Engineering an Antibody Fv Against Arabidopsis DHAR1

The surface covered by this binder consists of two helical stretches and their neighboring loops, where charged and polar side chains lie among hydrophobic ones and exposed backbone offers hydrogen bonds. It belongs to the GST C-terminal domain of mitochondrial glutathione S-transferase DHAR1 from Arabidopsis thaliana. All structures and binding outcomes described here are computed rather than measured.

Target sequence: YPDPPLKTPAEFASVGSNIFGTFGTFLKSKDSNDGSEHALLVELEALENHLKSHDGPFIAGERVSAVDLSLAPKLYHLQVALGHFKSWSVPESFPHVHNYMKTLFSLDSFEKTKTEEKYVISGWAPKVNP

Starting antibody Fv: VH: EVQLVQSGAEVKKPGESLKISCKGSGYTSTYIVIGWVRQMPGKGLEWMGIILIYFSDTRYSPSFQGQVTISADKSITTAYLQWSSLKASDTAMYYCARQRSYSVNSPLELWGQGTLVTVSS VL: DIVMTQTPLSSPVTLGQPASISCRSSQSLLHSNGNTYLSWLQQRPGQPPRLLIYEVSNRFSGVPDRFSGSGAGTDFTLKISRVEAEDVGVYYCMQNVQDPKTFGGGTKVEIK

Predicted complex (target, then binder):
């Protein structure tokens, strides 16, 4: 990293802020009719709409900022844990979210520091099946 | 209680287009996942694909990718199955069925009454 | 695609006697999450299919307890403890461990 990441402008600082909470509620859910999947989908749609309506590839523009670094591990946990425990993935109707995730997970800094998938799964397992 | 009501039987000629429907009723939520299943005369069942109605998000069986279009109108809680150019081999009963979740592992739990499509010259 | 093979093709049964239907998959239906995704459907004559059993052994809502499912890995069984006249129809196994969902060829249960 030759330079530190930019501070996120205040107007974008909360983009995607509810994704991790709604992800956790859905992941732990035992009742498919409790609305938890829909709640997560609403938050992902909001992220999709942001990415669609703003020049990217990052939340605040062409350069990575603090909000992207906050979202990267959360979206990674979402992908791995929901894929494993629910056979669930982000809908293909959210192509900007898919592209954003590819971009974040391809960052060299993320690749060097990310938790292996097996440890993400083993970490969540007690919370899904207590 | 949730019910799935399909459009009526169709008699068509090869080359014609067709759009059949599956309307959900008794839902209090717009979150609805519908799968489509084909049963050719005297044959078993074939999964064609699914749609998450609210987002119009689809997944297709590879055997049906590009052969049919699955679509939805969320304002009336309705899924559609359509052909741009019917073939005689499309003659079959077509069922819709509800899944509780968009997960791959969700079973087909509630079935519509079926729509018979007959394609002959 | 996972191939599902059912035996027998036809099962004539005396009223009140048990019936047993086998389903075999070309690969394990055990998901990495520890669940096994095998379902059983019933299609009565002239009717749509209905879900009987999901995840090997769980009866769906409204399904009588004379229906039971068992098995693991690649080998599964649906049992009807006492066949009633309304149980006549074709029974299908279905895997939902991966897309595309695939079905067995069906087993016809009939009264002899």
């Amino acid at each position: 990293y030759p330079d530190p990441p930019l501070k996120t402008p205040a107007e974008f600082a909360s983009v995607g802020s509810n994704i991790f909470g709604t992800f956790g509620t859905f992941l732990k859910s035992k009742d498919s009719n409790d609305g938890s999947e829909h709640a997560l989908l609403v938050e992902l749609e909001a992220l999709e709409n942001h990415l669609k309506s703003h020049d990217g590839p990052f939340i605040a523009g062409e350069r990575v900022s603090a909000v992207d670094l906050s979202l990267a591990p959360k979206l990674y946990h979402l992908q791995v844990a929901l894929g494993h425990f629910k056979s669930w993935s982000v809908p293909e109707s959210f192509p900007h979210v898919h592209n954003y995730m590819k971009t974040l997970f391809s960052l060299d800094s993320f690749e060097k520091t990310k938790t292996e998938e097996k440890y993400v799964i083993s970490g969540w397992a007690p919370k899904v099946n207590p | 209680e949730v019910q799935l009501v399909q459009s009526g039987a169709e008699v068509k000629k090869p080359g014609e287009s067709l759009k059949i429907s599956c309307k959900g009723s008794g839902y209090t939520s717009t979150y609805i996942v519908i799968g489509w299943v084909r049963q050719m005369p005297g044959k078993g069942l074939e999964w064609m694909g699914i749609i998450l109605i609210y987002f119009s998000d689809t997944r297709y069986s590879p055997s049906f990718q590009g052969q049919v279009t699955i679509s939805a109108d969320k304002s009336i809680t309705t899924a559609y199955l359509q052909w741009s150019s019917l073939k005689a081999s499309d003659t079959a009963m077509y069922y819709c069925a509800r899944q509780r979740s968009y997960s791959v592992n969700s079973p087909l739990e509630l079935w519509g009454q079926g729509t018979l499509v007959t394609v002959s010259s | 695609d996972i191939v599902m093979t059912q035996t027998p093709l036809s099962s004539p049964v005396t009223l009140g006697q048990p019936a047993s239907i086998s389903c075999r998959s070309s690969q394990s239906l055990l998901h990495s999450n520890g669940n096994t995704y095998l379902s059983w459907l019933q299609q009565r004559p002239g009717q749509p299919p209905r879900l009987l059993i999901y995840e090997v052994s769980n009866r769906f809502s409204g399904v009588p307890d004379r229906f039971s499912g068992s098995g693991a890995g690649t080998d599964f069984t649906l049992k009807i403890s006492r066949v009633e006249a309304e149980d006549v129809g074709v029974y299908y196994c279905m895997q939902n461990v991966q897309d595309p969902k695939t079905f067995g060829g069906g087993t016809k249960v009939e009264i002899k």

Residues are numbered sequentially along each chain, not by an antibody convention. In the starting model, heavy-chain Tyr31 and Phe55 rest against the target helix around Leu41, while heavy-chain Asp57 engages the target loop from Pro91 to Ser93. CDR-H3 hydrogen-bonds to target Glu37, Lys86 and Ser87, and CDR-L1 meets target His84, Phe85 and Ser87. Each trial edits the best design so far, called the template, and is compared with it.

Trial 1. Our calculations indicate that heavy-chain Val104Ile is neutral toward complex formation. This CDR-H3 position makes a backbone-to-backbone hydrogen bond with target Ser87 before and after the edit, which may explain why a longer side chain matters little. Changes elsewhere, including a new bond from heavy-chain Thr30 to target His38, bring no net benefit. The starting design remains the template.

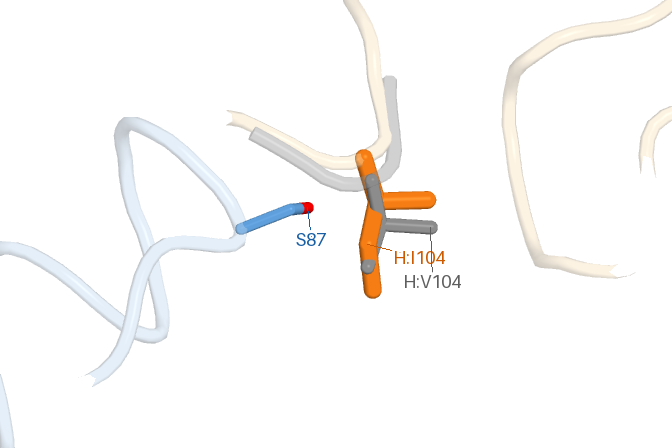
Heavy-chain Val104Ile is shown beside target Ser87, with the old side chain gray, the new one orange and the target blue. Each close-up shows one of several predicted models, with close polar atoms joined by dashes; the description keeps to bonds found in a majority of the models.

Trial 2. Introduced together, heavy-chain Tyr31His/Ser103Gln and light-chain Asn33Gln are a predicted improvement for binding. In CDR-H1, histidine keeps tyrosine's contact with target His38 and exchanges target Leu41 for Glu37, whose carboxylate suits an imidazole hydrogen-bond donor. Heavy-chain Gln103 trades a bond to the target Lys86 backbone for packing against target Phe26 and Lys86. Light-chain Gln33 rests against target Phe85, giving up the bond to its backbone and the packing with target His84. No single edit can be credited, and all three enter the template.

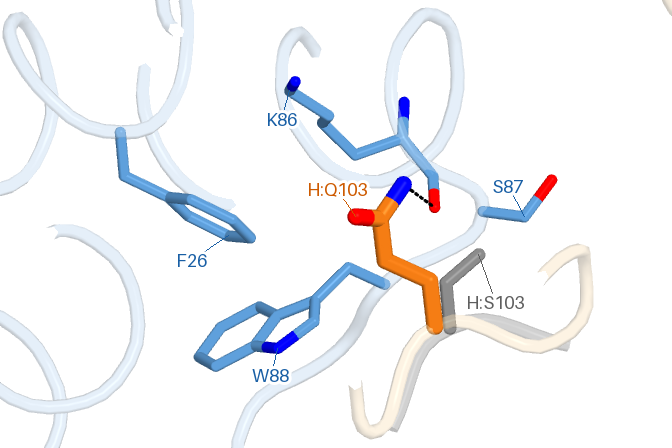
Heavy-chain Ser103Gln is shown with target Phe26, Lys86, Ser87 and Trp88.

Trial 3. All told, the variant with heavy-chain His31Glu and light-chain Ser32Gly/Gln33Asp is predicted to bind far more weakly, and it is set aside. It cannot be placed reliably on the target. Glutamate would plausibly repel target Glu37, to which histidine bonds, but the light-chain edits also alter residues that meet target His84 and Phe85.

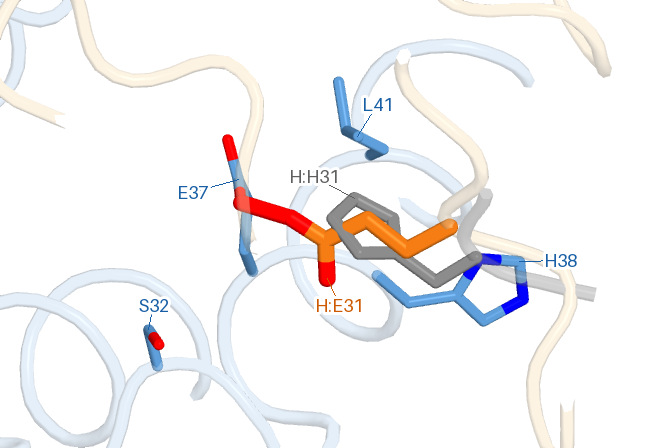
Heavy-chain His31Glu is shown with target Ser32, Glu37, His38 and Leu41.

Trial 4. Calculations indicate that heavy-chain Thr30Ser disfavors complex formation, so threonine stays. This CDR-H1 edit removes a methyl group but preserves the hydrogen bond to target His38. Elsewhere, heavy-chain Val104 loses its packing against target Ser87, and heavy-chain Arg98 gains a bond to target Asn33. These shifts do not clearly explain the decline.

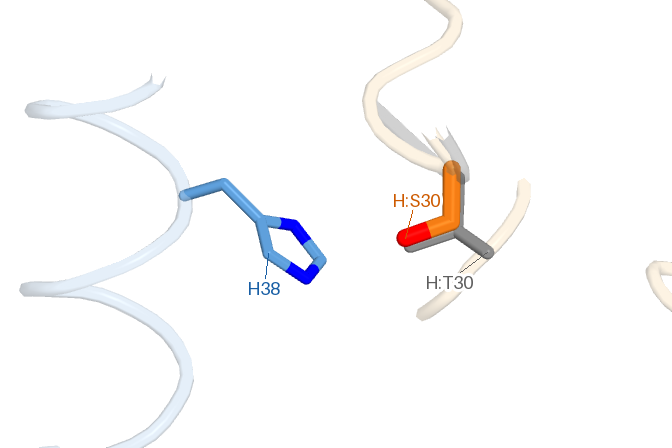
Heavy-chain Thr30Ser is shown beside target His38.

Trial 5. Introduced into the template, heavy-chain Arg100Glu/Gln103Ser/Val104Ile is a predicted setback for binding and is not kept. These CDR-H3 edits reverse a charge near target Ser32 and Asn33, shorten the side chain lying against target Phe26 and Lys86, and enlarge the one beside target Ser87. The modelled complex is too uncertain to show which change matters.

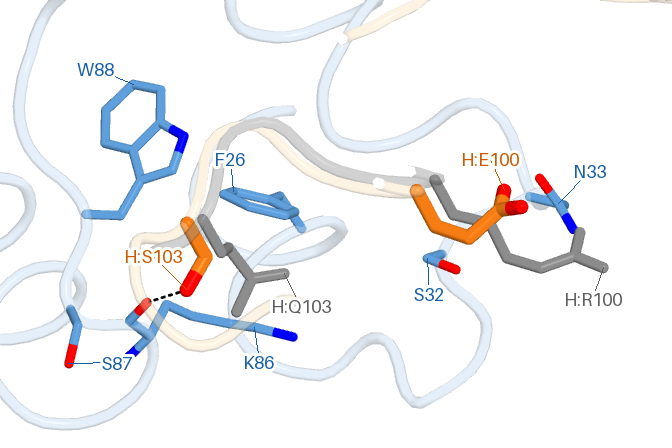
Heavy-chain Arg100Glu/Gln103Ser is shown with target residues including Phe26, Ser32, Asn33 and Lys86.

Trial 6. The heavy-chain Gln103Gly variant probably binds more weakly, according to the prediction. Glutamine lies against target Phe26 and Lys86, whereas glycine only grazes its surroundings, and heavy-chain Val104 also loses its packing with target Ser87. Lost contact and a more flexible loop are both reasonable explanations. The template is unchanged.

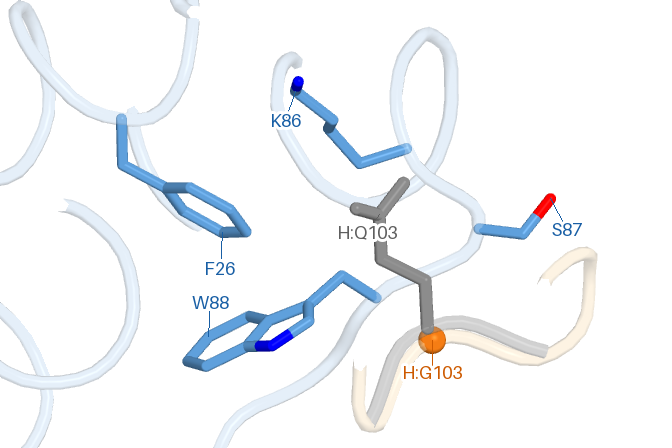
Heavy-chain Gln103Gly is shown with target Phe26, Lys86, Ser87 and Trp88.

Trial 7. Our calculations indicate that heavy-chain Tyr54Thr/Asn105Tyr with light-chain Gln33Tyr strongly disfavors complex formation. CDR-H2 loses the ring that leans on target His38, while bulky rings replace the amides that meet target Ser87 and Phe85. Crowding is possible, but there is no dependable model of the complex to confirm it. None of the edits is retained.

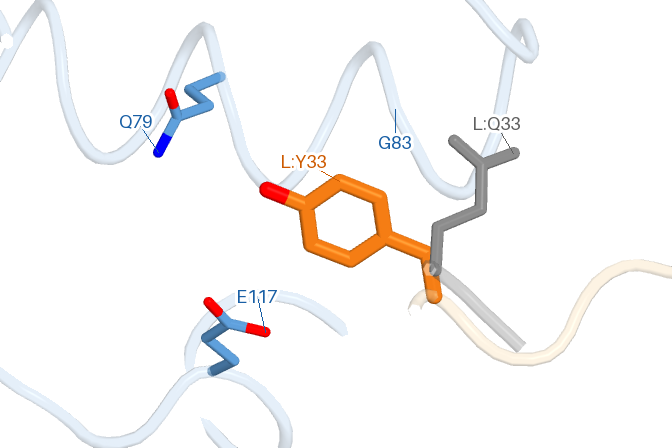
Light-chain Gln33Tyr is shown near target Gln79, Gly83 and Glu117, with the template overlaid on the variant's pose.

Trial 8. Made together, heavy-chain His31Phe/Arg100Glu and light-chain Ser32Gly are a large predicted setback for binding and are dropped. Phenylalanine retains a ring but cannot replace histidine's hydrogen bond to target Glu37, and glycine removes the serine that bonds to the target His84 backbone. Either loss could contribute, as could the charge reversal, but the new contacts remain unresolved.

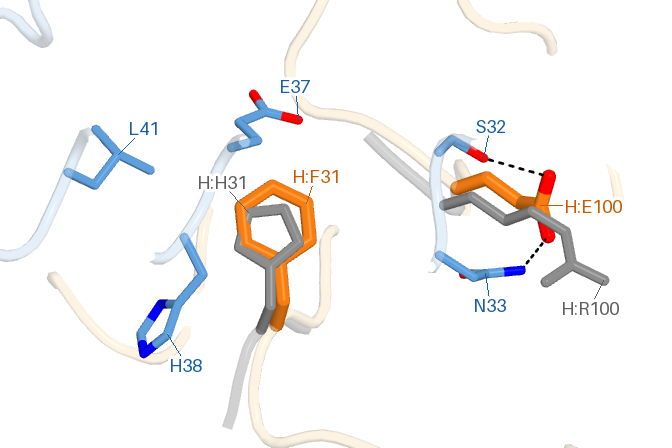
Heavy-chain His31Phe/Arg100Glu is shown with target Ser32, Asn33, Glu37, His38 and Leu41.

Trial 9. Overall, the heavy-chain His31Asn/Ser101Tyr/Val104Ile variant is expected to bind far more weakly, and the template stands. Heavy-chain His31 and Ser101 both hydrogen-bond to target Glu37, so shortening one and greatly enlarging the other may leave that carboxylate poorly partnered. This inference rests on the old contacts, since the variant's placement is uncertain.

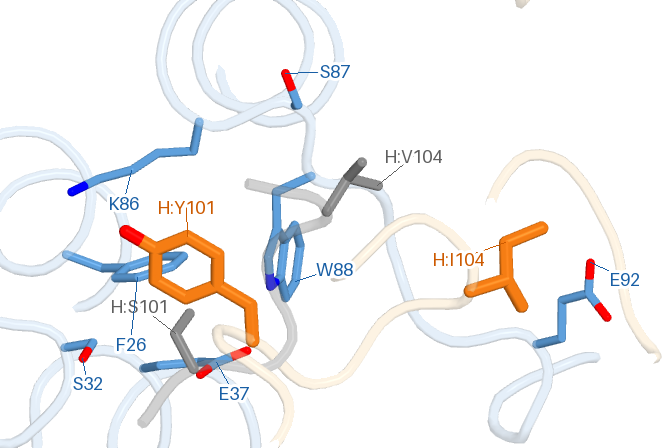
Heavy-chain Ser101Tyr/Val104Ile is shown with target residues including Glu37, Lys86, Ser87 and Trp88.

Trial 10. Calculations indicate that heavy-chain Thr30Gln is neutral toward complex formation, and threonine is kept. The longer amide hydrogen-bonds to target His38, as the hydroxyl does. Because serine also makes this bond yet fares worse, the bond alone cannot account for the preferences at this position.

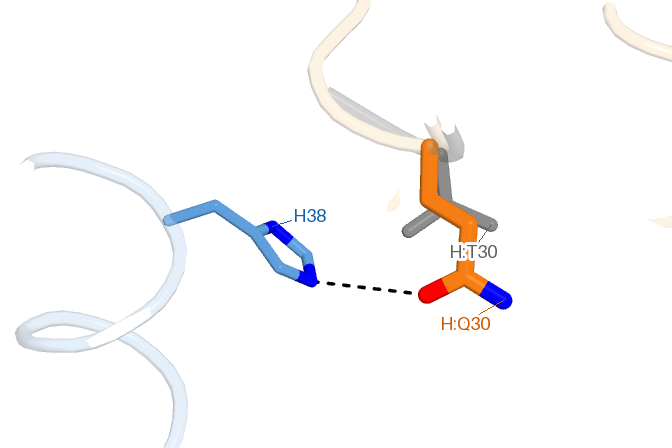
Heavy-chain Thr30Gln is shown beside target His38.

Trial 11. Introduced into this binder, heavy-chain Val104Tyr is predicted to be a neutral change for binding. Tyrosine preserves both valine's backbone bond to target Ser87 and its packing there. The site appears to have room for a ring without rewarding it, and the template keeps valine.

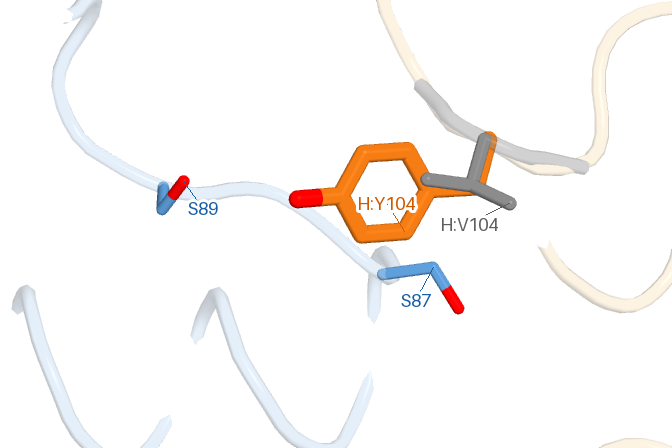
Heavy-chain Val104Tyr is shown with target Ser87 and Ser89.

Trial 12. All told, the variant with heavy-chain Arg100Glu/Val104Ile and light-chain Gln33Asn is predicted to bind more strongly. Where arginine only brushes the target, heavy-chain Glu100 settles against target Ser32 and hydrogen-bonds to target Asn33, whose amide is a natural partner for a carboxylate. Heavy-chain Ile104 keeps the backbone bond to target Ser87 but loses the packing, and the restored light-chain Asn33 makes only slight contact with target His84 and Phe85. Glutamate shows the clearest new contacts, although its effect is not isolated. This variant becomes the template.

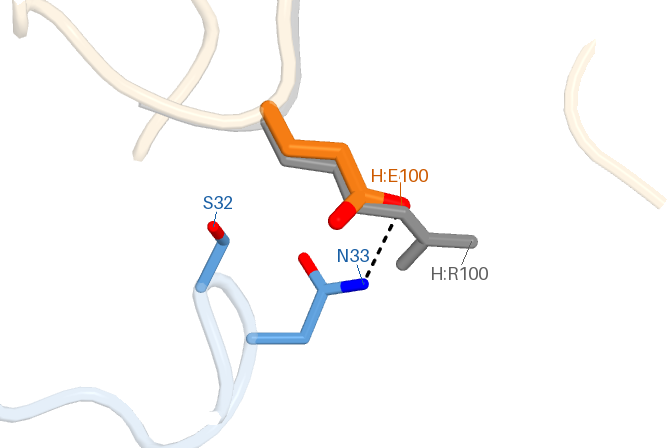
Heavy-chain Arg100Glu is shown with target Ser32 and Asn33.

Trial 13. Our calculations indicate that heavy-chain Tyr102His/Ile104Ser with light-chain His31Tyr is neutral toward complex formation. The heavy-chain positions keep their backbone bonds to target Glu37 and Ser87, and the new histidine adds packing against target Pro91. Light-chain Tyr31 leans on target Ser87 instead of bonding to it, and bonds to the target Gly83 backbone. Elsewhere, bonds to target His38 and His84 appear, while those from heavy-chain Glu100 to target Asn33 and heavy-chain Asn105 to target Ser87 disappear. Gains and losses seem to cancel, and the template is unchanged.

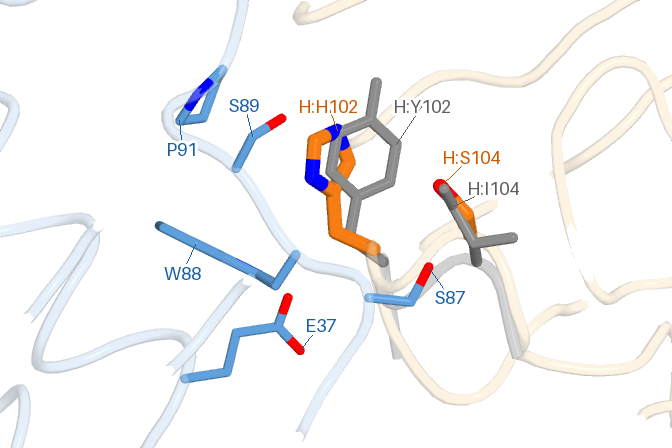
Heavy-chain Tyr102His/Ile104Ser is shown with target Glu37, Ser87, Trp88, Ser89 and Pro91.

Trial 14. Introduced alone, heavy-chain Gln103Ser is a predicted improvement for binding and joins the template. Serine gives up glutamine's packing against target Lys86 and Trp88 and recovers the hydrogen bond to the target Lys86 backbone, suggesting that a well-placed hydroxyl is worth more here than bulk. This design differs from the unsuccessful variant of trial 5 only at light-chain position 33, so in this setting the predictions favor asparagine there over glutamine.

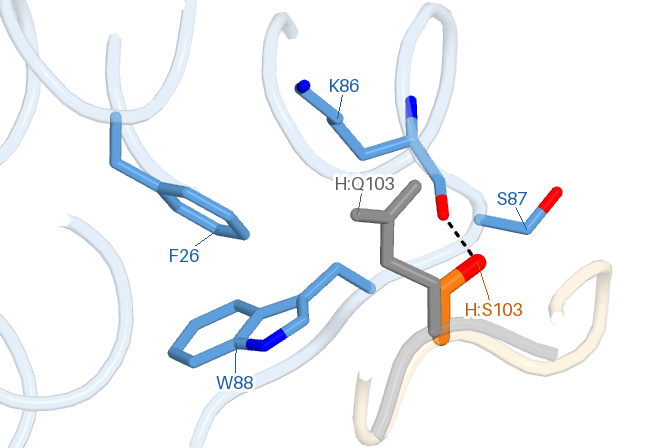
Heavy-chain Gln103Ser is shown with target Phe26, Lys86, Ser87 and Trp88.

Trial 15. The light-chain Asn33Asp variant is computed to bind far more weakly, so asparagine stays. Asparagine rests against target His84 and hydrogen-bonds to the target Phe85 backbone, whereas aspartate scarcely reaches either. The two are similar in size, so the likely cause is chemical: a carboxylate cannot donate a hydrogen bond to a backbone carbonyl and is costly to remove from water. New bonds elsewhere to target His38 and His84 do not compensate.

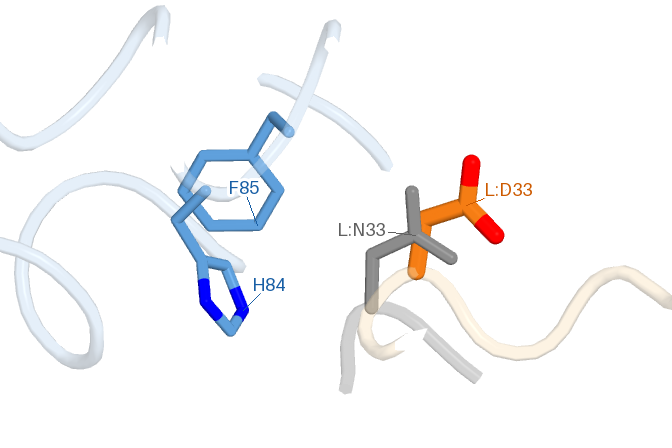
Light-chain Asn33Asp is shown with target His84 and Phe85.

Trial 16. Calculations indicate that heavy-chain Tyr102Asn strongly disfavors complex formation, and the edit is discarded. No trustworthy arrangement of the complex emerges. Tyrosine bonds to target Glu37 through its own backbone, so that contact does not explain the loss. Since histidine is tolerated alongside other edits in trial 13, a ring here may help support the shape of CDR-H3.

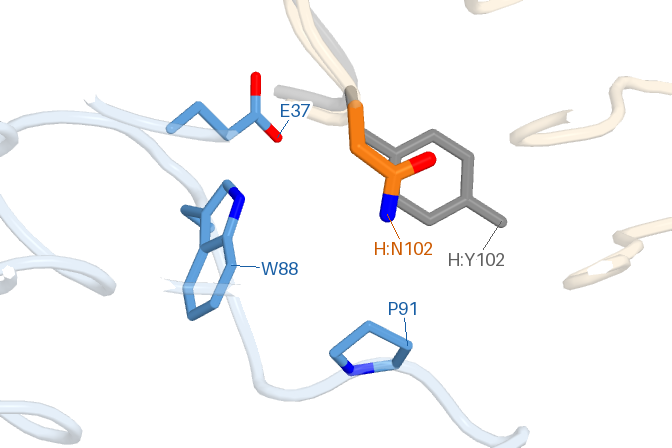
Heavy-chain Tyr102Asn is shown with target Glu37, Trp88 and Pro91.

Trial 17. Introduced together, heavy-chain Asp57Glu/Asn105Pro and light-chain Asn33Asp are a severe predicted setback for binding and are not adopted. The binding geometry is uncertain. Lengthening heavy-chain Asp57 may disturb its bonds to target Glu92 and Ser93, and proline removes the amide that bonds to target Ser87. However, the light-chain edit is highly unfavorable alone and could suffice.

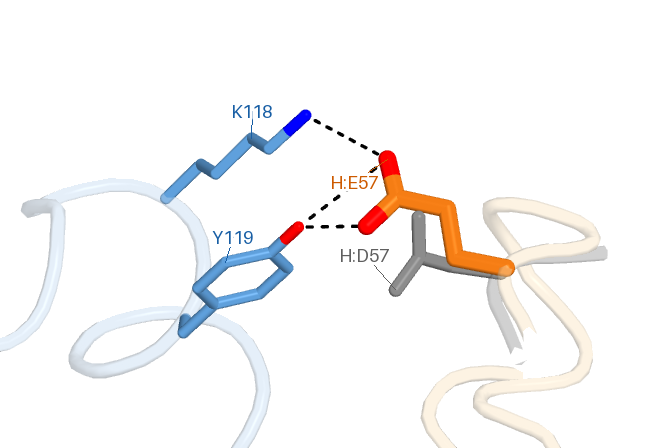
Heavy-chain Asp57Glu is shown near target Lys118 and Tyr119, with the template overlaid on the variant's pose.

Trial 18. All told, the heavy-chain Thr30Leu/Asp57Asn/Ser103Asn variant is predicted to bind far more weakly, leaving the template as it is. Heavy-chain Thr30 only skims target His38 at this stage, but the other edits alter hydrogen-bonding residues. A neutral amide may hold the backbone of target Glu92 and Ser93 less well than aspartate, and asparagine may be too long to reproduce serine's bond to target Lys86. Without a reliable model, these causes cannot be separated.

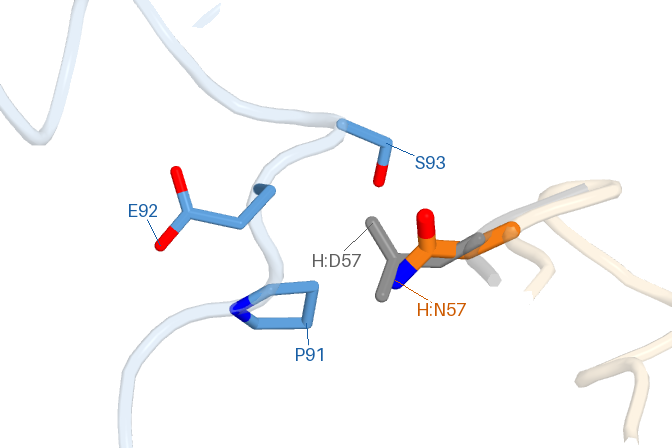
Heavy-chain Asp57Asn is shown with target Pro91, Glu92 and Ser93.

The best design overall comes from trial 14 and differs from the start by heavy-chain Tyr31His/Arg100Glu/Val104Ile. It is predicted to bind far better than the starting Fv, with moderate confidence in the modelled interface.

Final sequence: VH: EVQLVQSGAEVKKPGESLKISCKGSGYTSTHIVIGWVRQMPGKGLEWMGIILIYFSDTRYSPSFQGQVTISADKSITTAYLQWSSLKASDTAMYYCARQESYSINSPLELWGQGTLVTVSS VL: DIVMTQTPLSSPVTLGQPASISCRSSQSLLHSNGNTYLSWLQQRPGQPPRLLIYEVSNRFSGVPDRFSGSGAGTDFTLKISRVEAEDVGVYYCMQNVQDPKTFGGGTKVEIK

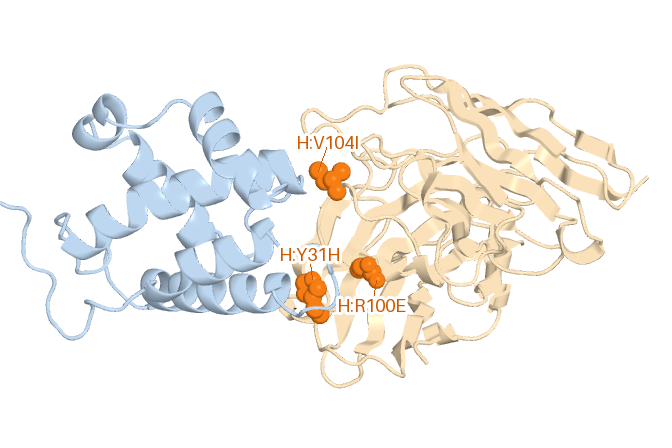
The whole final complex is shown with the target pale blue, the binder pale orange and the side chains that differ from the start as orange spheres.

Against this target, the predictions favor closely fitted polar groups, often directed at the target's backbone. The clearest cases are light-chain Asn33, a short neutral amide bonding to target Phe85, and heavy-chain Ser103, a small hydroxyl bonding to target Lys86. A ring at heavy-chain position 102 also appears important. Heavy-chain position 104 bonds through its backbone and accepts varied side chains, while heavy-chain position 30 accepts threonine or glutamine.

Other preferences rest on combined edits or modelled contacts and are less certain. The favored design presents heavy-chain His31 and Ser101 as donors to target Glu37, heavy-chain Glu100 to target Ser32 and Asn33, and heavy-chain Asp57 to the target loop around Ser93. Heavy-chain Asn105 and light-chain His31 bond to target Ser87, and the rings of heavy-chain Tyr54 and Phe55 cover the target helix around His38.

The predictions argue against aspartate at light-chain position 33, asparagine at heavy-chain position 102, serine at heavy-chain position 30 and probably glycine at heavy-chain position 103. They also disfavor the tested combinations that replace heavy-chain Asp57 or the side chains donating hydrogen bonds to target Glu37.